# Side-chain replacements in a nanobody against acylphosphatase

The target was acylphosphatase from Bacteria division CPR2: MVKRLHLLVKGDVRGVFYRHHASKKARDLKLTGRIRNEANGDVSISVEGESDALKDFVDWAWEGSPMAEVADVDTTESEAISEFEDFQII

The starting nanobody, numbered sequentially along its chain: EVQLVESGGGLVQPGGSLRLSCTASGMTSGFLQAGWYRQAPGNQRELAATITSYGKLNYADSVKGRFTISRDKNTVYLQMNSLKPEDTAVYYCHLVRLTDGLTQENYWGQGTQVTVSS

Backbone model:
Amino acid sequence: MVKRLHLLVKGDVRGVFYRHHASKKARDLKLTGRIRNEANGDVSISVEGESDALKDFVDWAWEGSPMAEVADVDTTESEAISEFEDFQII
Amino acid sequence: EVQLVESGGGLVQPGGSLRLSCTASGMTSGFLQAGWYRQAPGNQRELAATITSYGKLNYADSVKGRFTISRDKNTVYLQMNSLKPEDTAVYYCHLVRLTDGLTQENYWGQGTQVTVSS
Repeated sequence: MVKRLHLLVKGDVRGVFYRHHASKKARDLKLTGRIRNEANGDVSISVEGESDALKDFVDWAWEGSPMAEVADVDTTESEAISEFEDFQII
Repeated sequence: EVQLVESGGGLVQPGGSLRLSCTASGMTSGFLQAGWYRQAPGNQRELAATITSYGKLNYADSVKGRFTISRDKNTVYLQMNSLKPEDTAVYYCHLVRLTDGLTQENYWGQGTQVTVSS
């Protein structure tokens, strides 16, 4: 079943290639969406795809890139609206 | 329904050790993240240590090198060595999982007191 998640990732996640690793993971899982750094140091992600793949993506998001120190991931589910054609870093 | 059972707190002398444990009962799937947070009187609850489902560890700077978080199935441990009076706080177990419907669930223990005093 295709769904949509919004993730807000908190912690030491800037300057550690978090967004690039997230993009690779999303593509490997055949997920679409976008990811960006927020001004306050958080990373926000909107992602759509199959629910099993989304579960794997959230599990990865808590792990993060090799040098990341993820303190929290806040996840909100909504209906998929087929907003994205690929996964973009913005 | 998930229930967290915490144990291992108590009174200890400076330089001593305690081992906290937190067992999640009623959980049929694993957790995404588990950890220990602490709250001293008059302060906000703060992270002490966390461990992800893949085993990545995160520690507050104030406890690095003295505290070790680990897990065994549905039990999460915090080994606290070289305890200082500043470590006196209520320690709360925290557990995060996703349900089958992708709902994020957060569980908090009731807390266990750790007191470091002569």

All structures and binding outcomes described here were computed, and none was measured.

## Leucine 98 to tyrosine, threonine 99 to aspartate

In the nanobody's CDR3, Leu98 lay against Lys55 and Val58 of a target helix, while Thr99 only grazed Lys55. With both replaced, predicted affinity was much lower, and no reliable pose emerged. Either replacement could have been responsible. The starting design remained the template, the best design so far and the basis of the next variant.

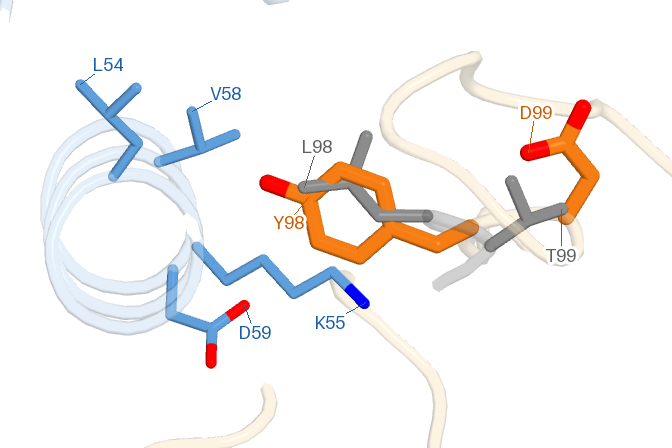
Leucine 98 to tyrosine and threonine 99 to aspartate near target Lys55, Val58 and Asp59, with old side chains gray, new ones orange and target residues blue. Only one of the repeated predictions is pictured each time, with dashes for its possible hydrogen bonds; the discussion ignores those that don't recur across predictions.

## Leucine 32 to valine

Leu32 of CDR1 rested on the target's Asp59 and Trp62. The valine variant was a far poorer predicted binder, with an uncertain placement. Being one carbon shorter, valine may have fallen short of the tryptophan ring.

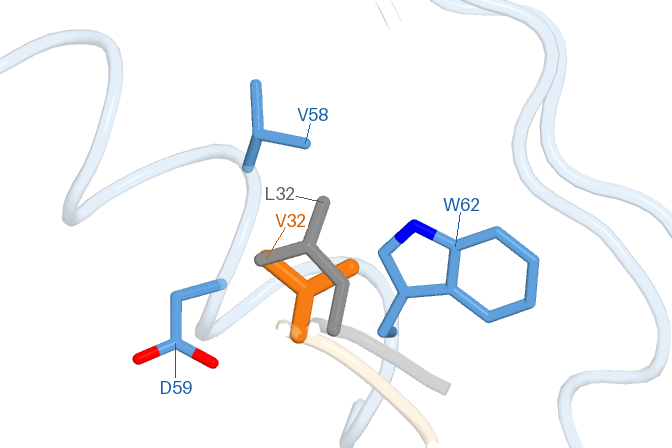
Leucine 32 to valine beside target Val58, Asp59 and Trp62.

## Glutamine 33 to isoleucine, leucine 102 to serine

Gln33 of CDR1 touched target Trp62, and Leu102 of CDR3 nestled among target Lys3, Leu5, Ser51, Leu54 and Lys55. Together the replacements were expected to hurt greatly, and the complex could not be modelled with confidence. Serine probably left the nonpolar patch uncovered, although isoleucine may also have contributed.

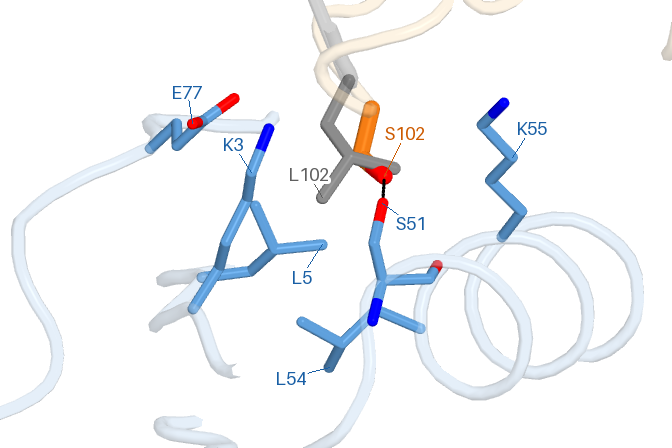
Leucine 102 to serine among target Lys3, Leu5, Leu54 and Lys55.

## Leucine 98 to tyrosine

This variant altered only the leucine lying on target Lys55 and Val58. Predicted affinity was much lower, again without a dependable pose. Tyrosine was therefore sufficient for a large predicted loss, perhaps because its ring was too bulky to fit against the helix.

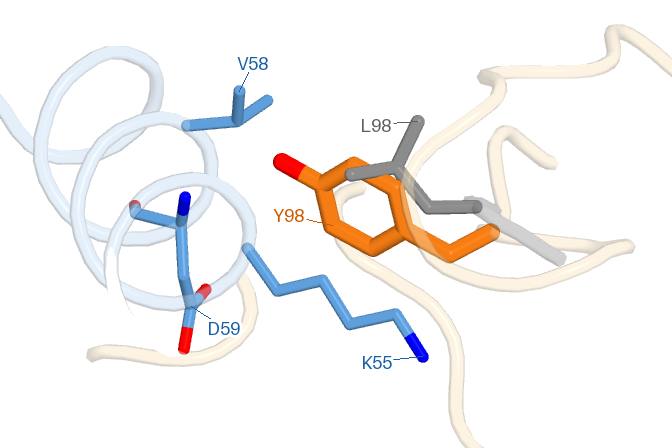
Leucine 98 to tyrosine, overlaid on the template's pose near target Lys55, Val58 and Asp59.

## Threonine 99 to alanine

The nanobody's Thr99 made only marginal contact with target Lys55. Alanine gave a much poorer predicted binder whose orientation was unresolved. The contacts did not explain this, though a polar side chain might help shape CDR3.

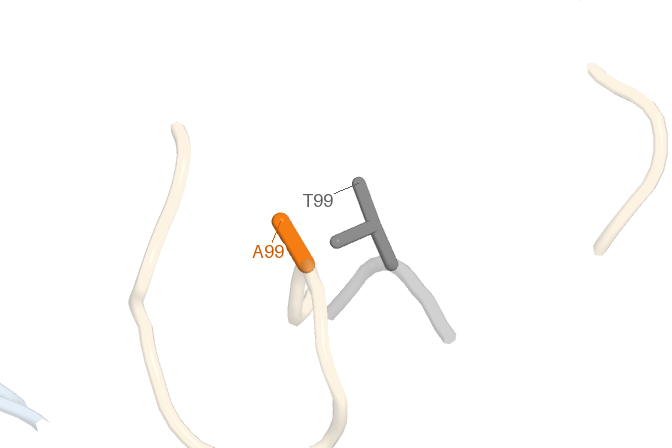
Threonine 99 to alanine, overlaid on the template's pose, with no target residue near enough to draw.

## Threonine 52 to valine, asparagine 58 to lysine

In CDR2, Thr52 hydrogen-bonded to target Glu63, and Asn58 brushed target Glu69 and Val70. Predicted affinity was lower for the pair, and no trustworthy pose was found. Valine lacks threonine's hydroxyl, but the two effects could not be separated. The starting design was still the template.

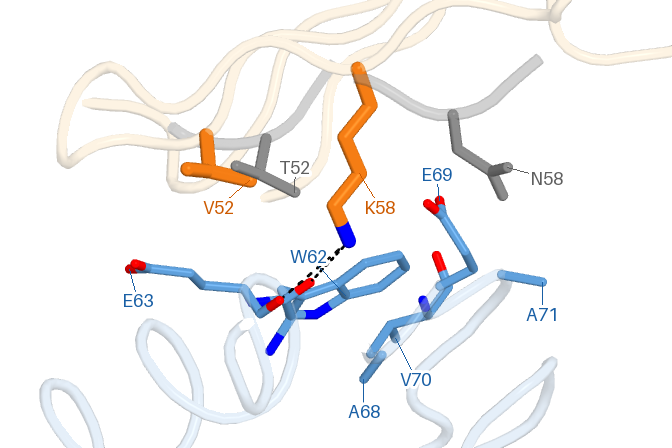
Threonine 52 to valine and asparagine 58 to lysine near target Trp62, Glu63, Glu69 and Val70.

## Glutamine 33 to arginine

The nanobody's Gln33 leaned on target Trp62. With arginine in its place, predicted affinity was much higher, and this variant became the template.

Arg33 kept the ring contact and added a hydrogen bond to the backbone of target Val70. Binder Tyr54 gained contact with target Trp60 but lost its bond to Asp59. Binder Gln104 gave up its bond to target Thr75 while bonding to and touching Trp62. Arginine's long chain and flat, charged tip suit aromatic rings and backbone carbonyls, which probably helped reseat the interface.

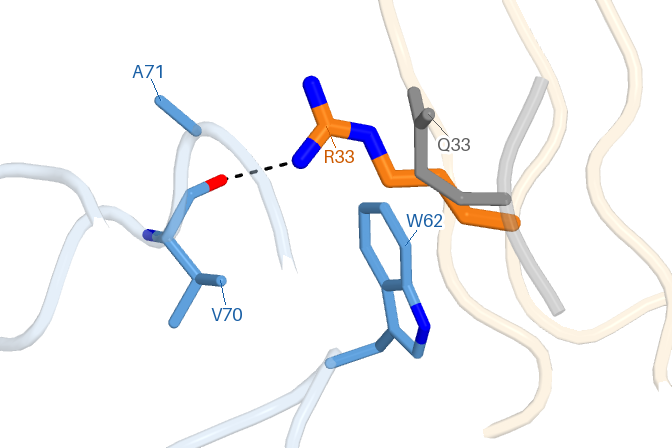
Glutamine 33 to arginine beside target Trp62, Val70 and Ala71.

## Leucine 102 to isoleucine

In the new template, Leu102 contacted target Lys3, Leu5, Leu54, Lys55 and Glu77. Its isomer was expected to hurt badly and yielded no convincing pose. Since isoleucine is equally large but branches nearer the backbone, shape seemed to matter as well as hydrophobicity.

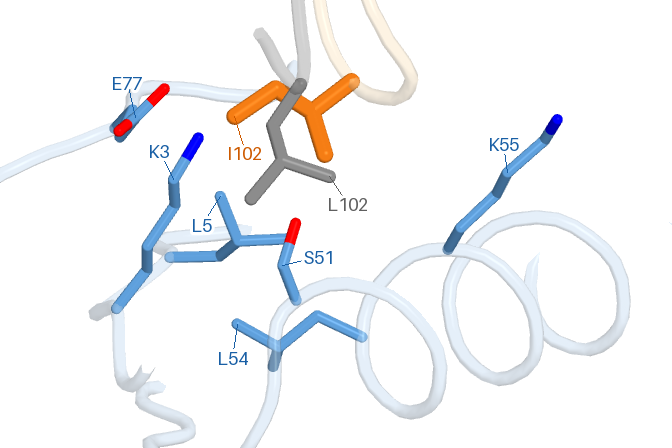
Leucine 102 to isoleucine among target Lys3, Leu5, Leu54, Lys55 and Glu77.

## Serine 53 to glutamate, leucine 98 to isoleucine

Ser53 of CDR2 hydrogen-bonded to target Asp59, while Leu98 covered target Lys55 and Val58. The double variant was a far poorer predicted binder.

Ile98 preserved both contacts, but Glu53 brought a negative charge close to Asp59, making repulsion the likelier cause. Binder Leu102 gained target Ser51, whereas binder Tyr54 and Gln104 lost their packing against target Trp60 and Thr75, respectively.

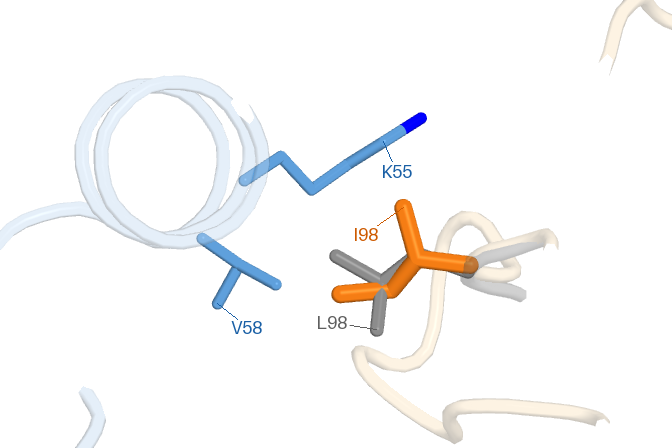
Leucine 98 to isoleucine against target Lys55 and Val58.

## Aspartate 100 to serine, leucine 102 to glutamine

Asp100 of CDR3 formed a salt bridge with target Lys55, and Leu102 occupied the patch around target Leu5 and Leu54. Predicted affinity was much lower, leaving the binding mode in doubt. Removing the charge pair and making a nonpolar contact polar were both plausible causes.

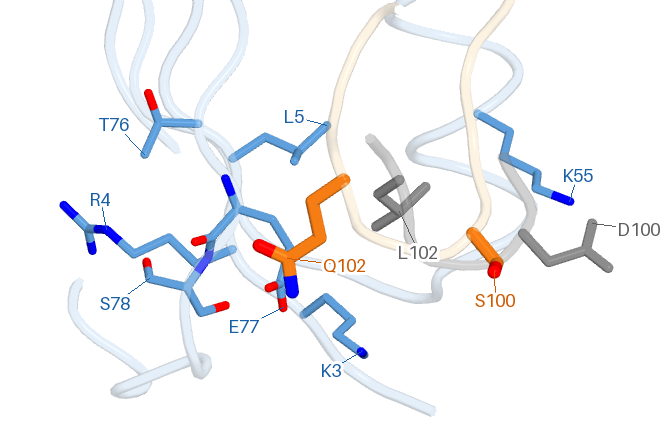
Aspartate 100 to serine and leucine 102 to glutamine, overlaid on the template's pose near target Lys3, Leu5, Lys55 and Glu77.

## Leucine 98 to isoleucine, threonine 99 to asparagine

The nanobody's Leu98 sat on target Lys55 and Val58, with Thr99 at the fringe of Lys55. This variant was a better predicted binder, and both replacements joined Arg33 in the template.

The new residues made the same contacts as the old, but binder Gln104 now touched target Val58 and regained its bond to Thr75. A small adjustment of CDR3 may have been responsible, though neither replacement could be credited alone. The result also strengthened the suspicion that Glu53 had caused the earlier loss.

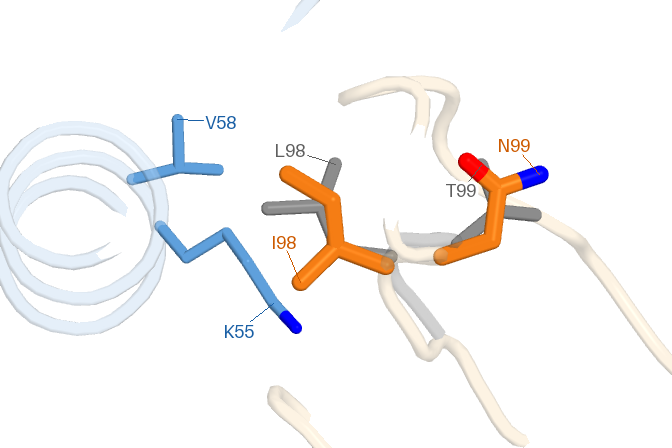
Leucine 98 to isoleucine and threonine 99 to asparagine near target Lys55 and Val58.

## Arginine 33 to glutamine

The template's Arg33 lay on target Trp62 and bonded to the backbone of Val70 and Ala71. Restoring glutamine was expected to hurt greatly. Gln33 still touched the ring, but both bonds disappeared, as did the contact of binder Gln104 with target Val58. Arginine's reach and charge apparently still mattered with the altered CDR3, and it was retained.

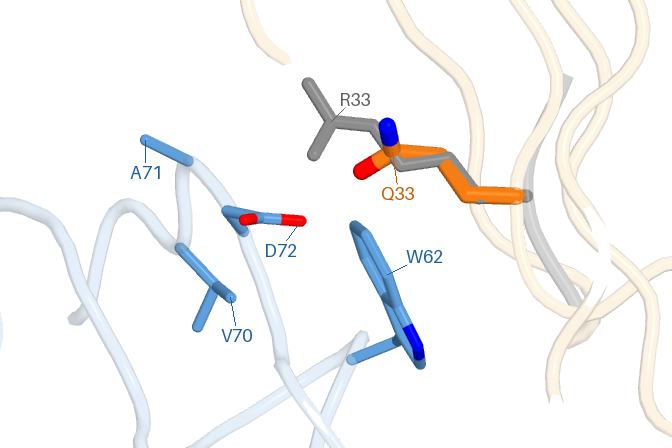
Arginine 33 to glutamine beside target Trp62, Val70 and Ala71.

## Asparagine 58 to glycine, isoleucine 98 to tyrosine

Binder Asn58 skimmed target Glu69, and binder Ile98 pressed on target Lys55 and Val58. Replacing both produced a much poorer predicted binder with no credible pose. This matched the earlier results for Tyr98, while glycine's share remained unknown.

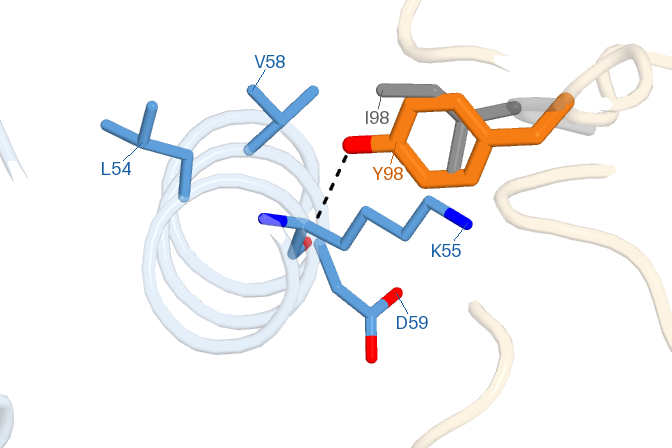
Isoleucine 98 to tyrosine near target Leu54, Lys55, Val58 and Asp59.

## Asparagine 58 to lysine

Here only the nanobody's Asn58, at the edge of target Glu69, was replaced. Predicted affinity was much lower, and the pose was unreliable. The contacts offered no explanation, since a nearby glutamate would ordinarily suit lysine.

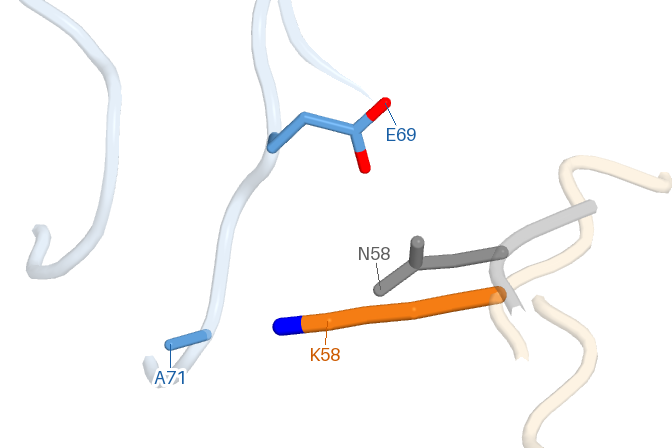
Asparagine 58 to lysine near target Glu69 and Ala71.

## Aspartate 100 to tryptophan

The nanobody's Asp100 paired with the positive charge of target Lys55. Tryptophan was expected to hurt severely, and the variant could not be placed with confidence. A large neutral ring presumably could not stand in for the salt bridge.

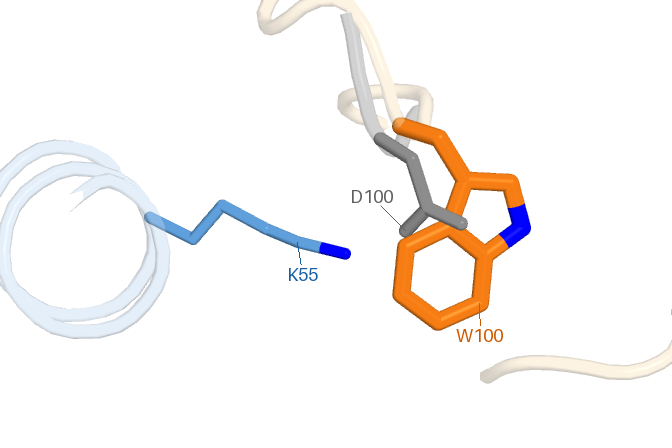
Aspartate 100 to tryptophan beside target Lys55.

## Threonine 52 to valine, asparagine 58 to lysine, on the later template

Binder Thr52 still bonded to target Glu63, and binder Asn58 lightly touched target Glu69. On the template carrying Arg33, Ile98 and Asn99, the pair gave a better predicted binder, and both replacements were kept.

Val52 packed against target Trp62 and Glu63, Lys58 formed a salt bridge with Glu69, and the backbone of binder Lys56 gained a bond to Glu63. Binder Val96 lost contact with target Trp62, and Arg33 lost its bonds to the target backbone, suggesting that these were dispensable here.

Because lysine alone had lowered predicted affinity on this template, valine may have let CDR2 settle where the salt bridge could form. Valine was never tried alone, and the pair's opposite result on the starting design pointed to a dependence on the intervening replacements.

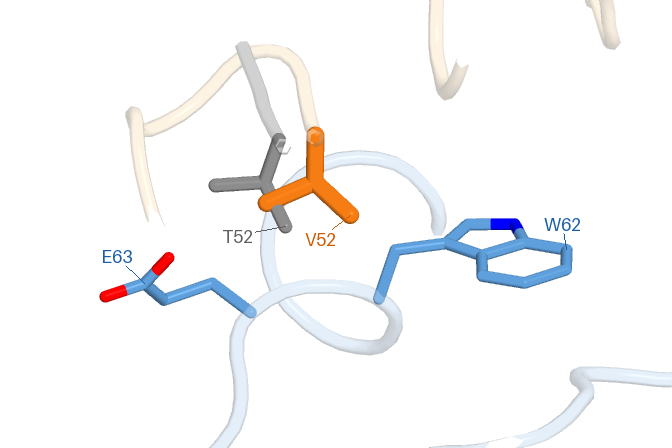
Threonine 52 to valine against target Trp62 and Glu63.

## Lysine 56 to glutamine

Lys56 of CDR2 lay along target Glu63 and hydrogen-bonded to the backbone of Glu63, Ser65, Pro66 and Ala68. With glutamine, predicted affinity was much lower and the pose uncertain. A shorter, neutral side chain probably could not satisfy that cluster of carbonyls as lysine's ammonium group did.

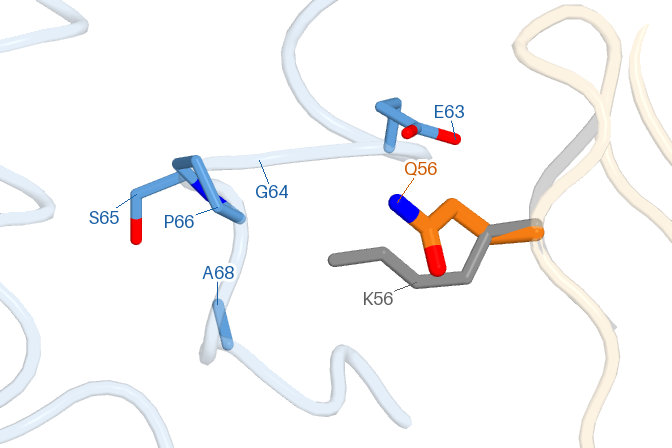
Lysine 56 to glutamine, overlaid on the template's pose near target Glu63, Ser65, Pro66 and Ala68.

## Glycine 55 to valine

Gly55 of CDR2 made only glancing contact with target Glu63. Valine gave a far poorer predicted binder that lacked a well-defined pose. Contacts did not account for this, but the turn may need a backbone conformation that glycine adopts easily and valine resists.

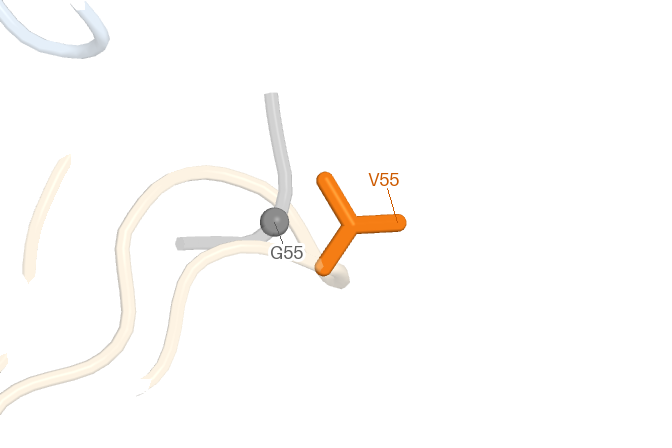
Glycine 55 to valine, with no target residue near enough to draw.

## What the target wants from a binder

The best design carried Arg33, Val52, Lys58, Ile98 and Asn99. Its interface was modelled with confidence, and its predicted affinity was much higher than that of the starting nanobody.

Its sequence was: EVQLVESGGGLVQPGGSLRLSCTASGMTSGFLRAGWYRQAPGNQRELAATIVSYGKLKYADSVKGRFTISRDKNTVYLQMNSLKPEDTAVYYCHLVRINDGLTQENYWGQGTQVTVSS

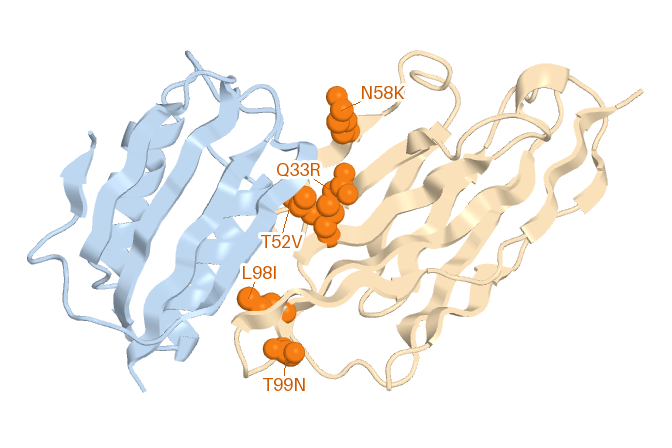
The final complex, with the target pale blue, the nanobody pale orange and side chains that differ from the start as orange spheres.

The predictions favored surrounding target Trp62 with the binder's Leu32, Arg33 and Val52, with binder Gln104 bonding to that ring and the neighboring strand. Arginine at 33 was the only single replacement expected to help. In CDR3, they favored leucine or isoleucine at 98 against target Val58, aspartate at 100 opposite target Lys55, and leucine at 102 on the patch around target Leu5 and Leu54.

In CDR2, the preferred residues were a small hydrogen-bonding serine at 53 facing target Asp59, glycine at 55, and lysine at 56 for the target's backbone carbonyls. Tyr54, never varied, lay along the target helix. Lysine at 58 was favored opposite target Glu69 only alongside Val52 and the earlier retained replacements.

The predictions argued against tyrosine at 98, a negative charge at 53, a neutral residue at 100, and shortening or reshaping the leucines at 32 and 102. They also cautioned against treating binder positions 55 and 99 as free to vary merely because they scarcely touched the target.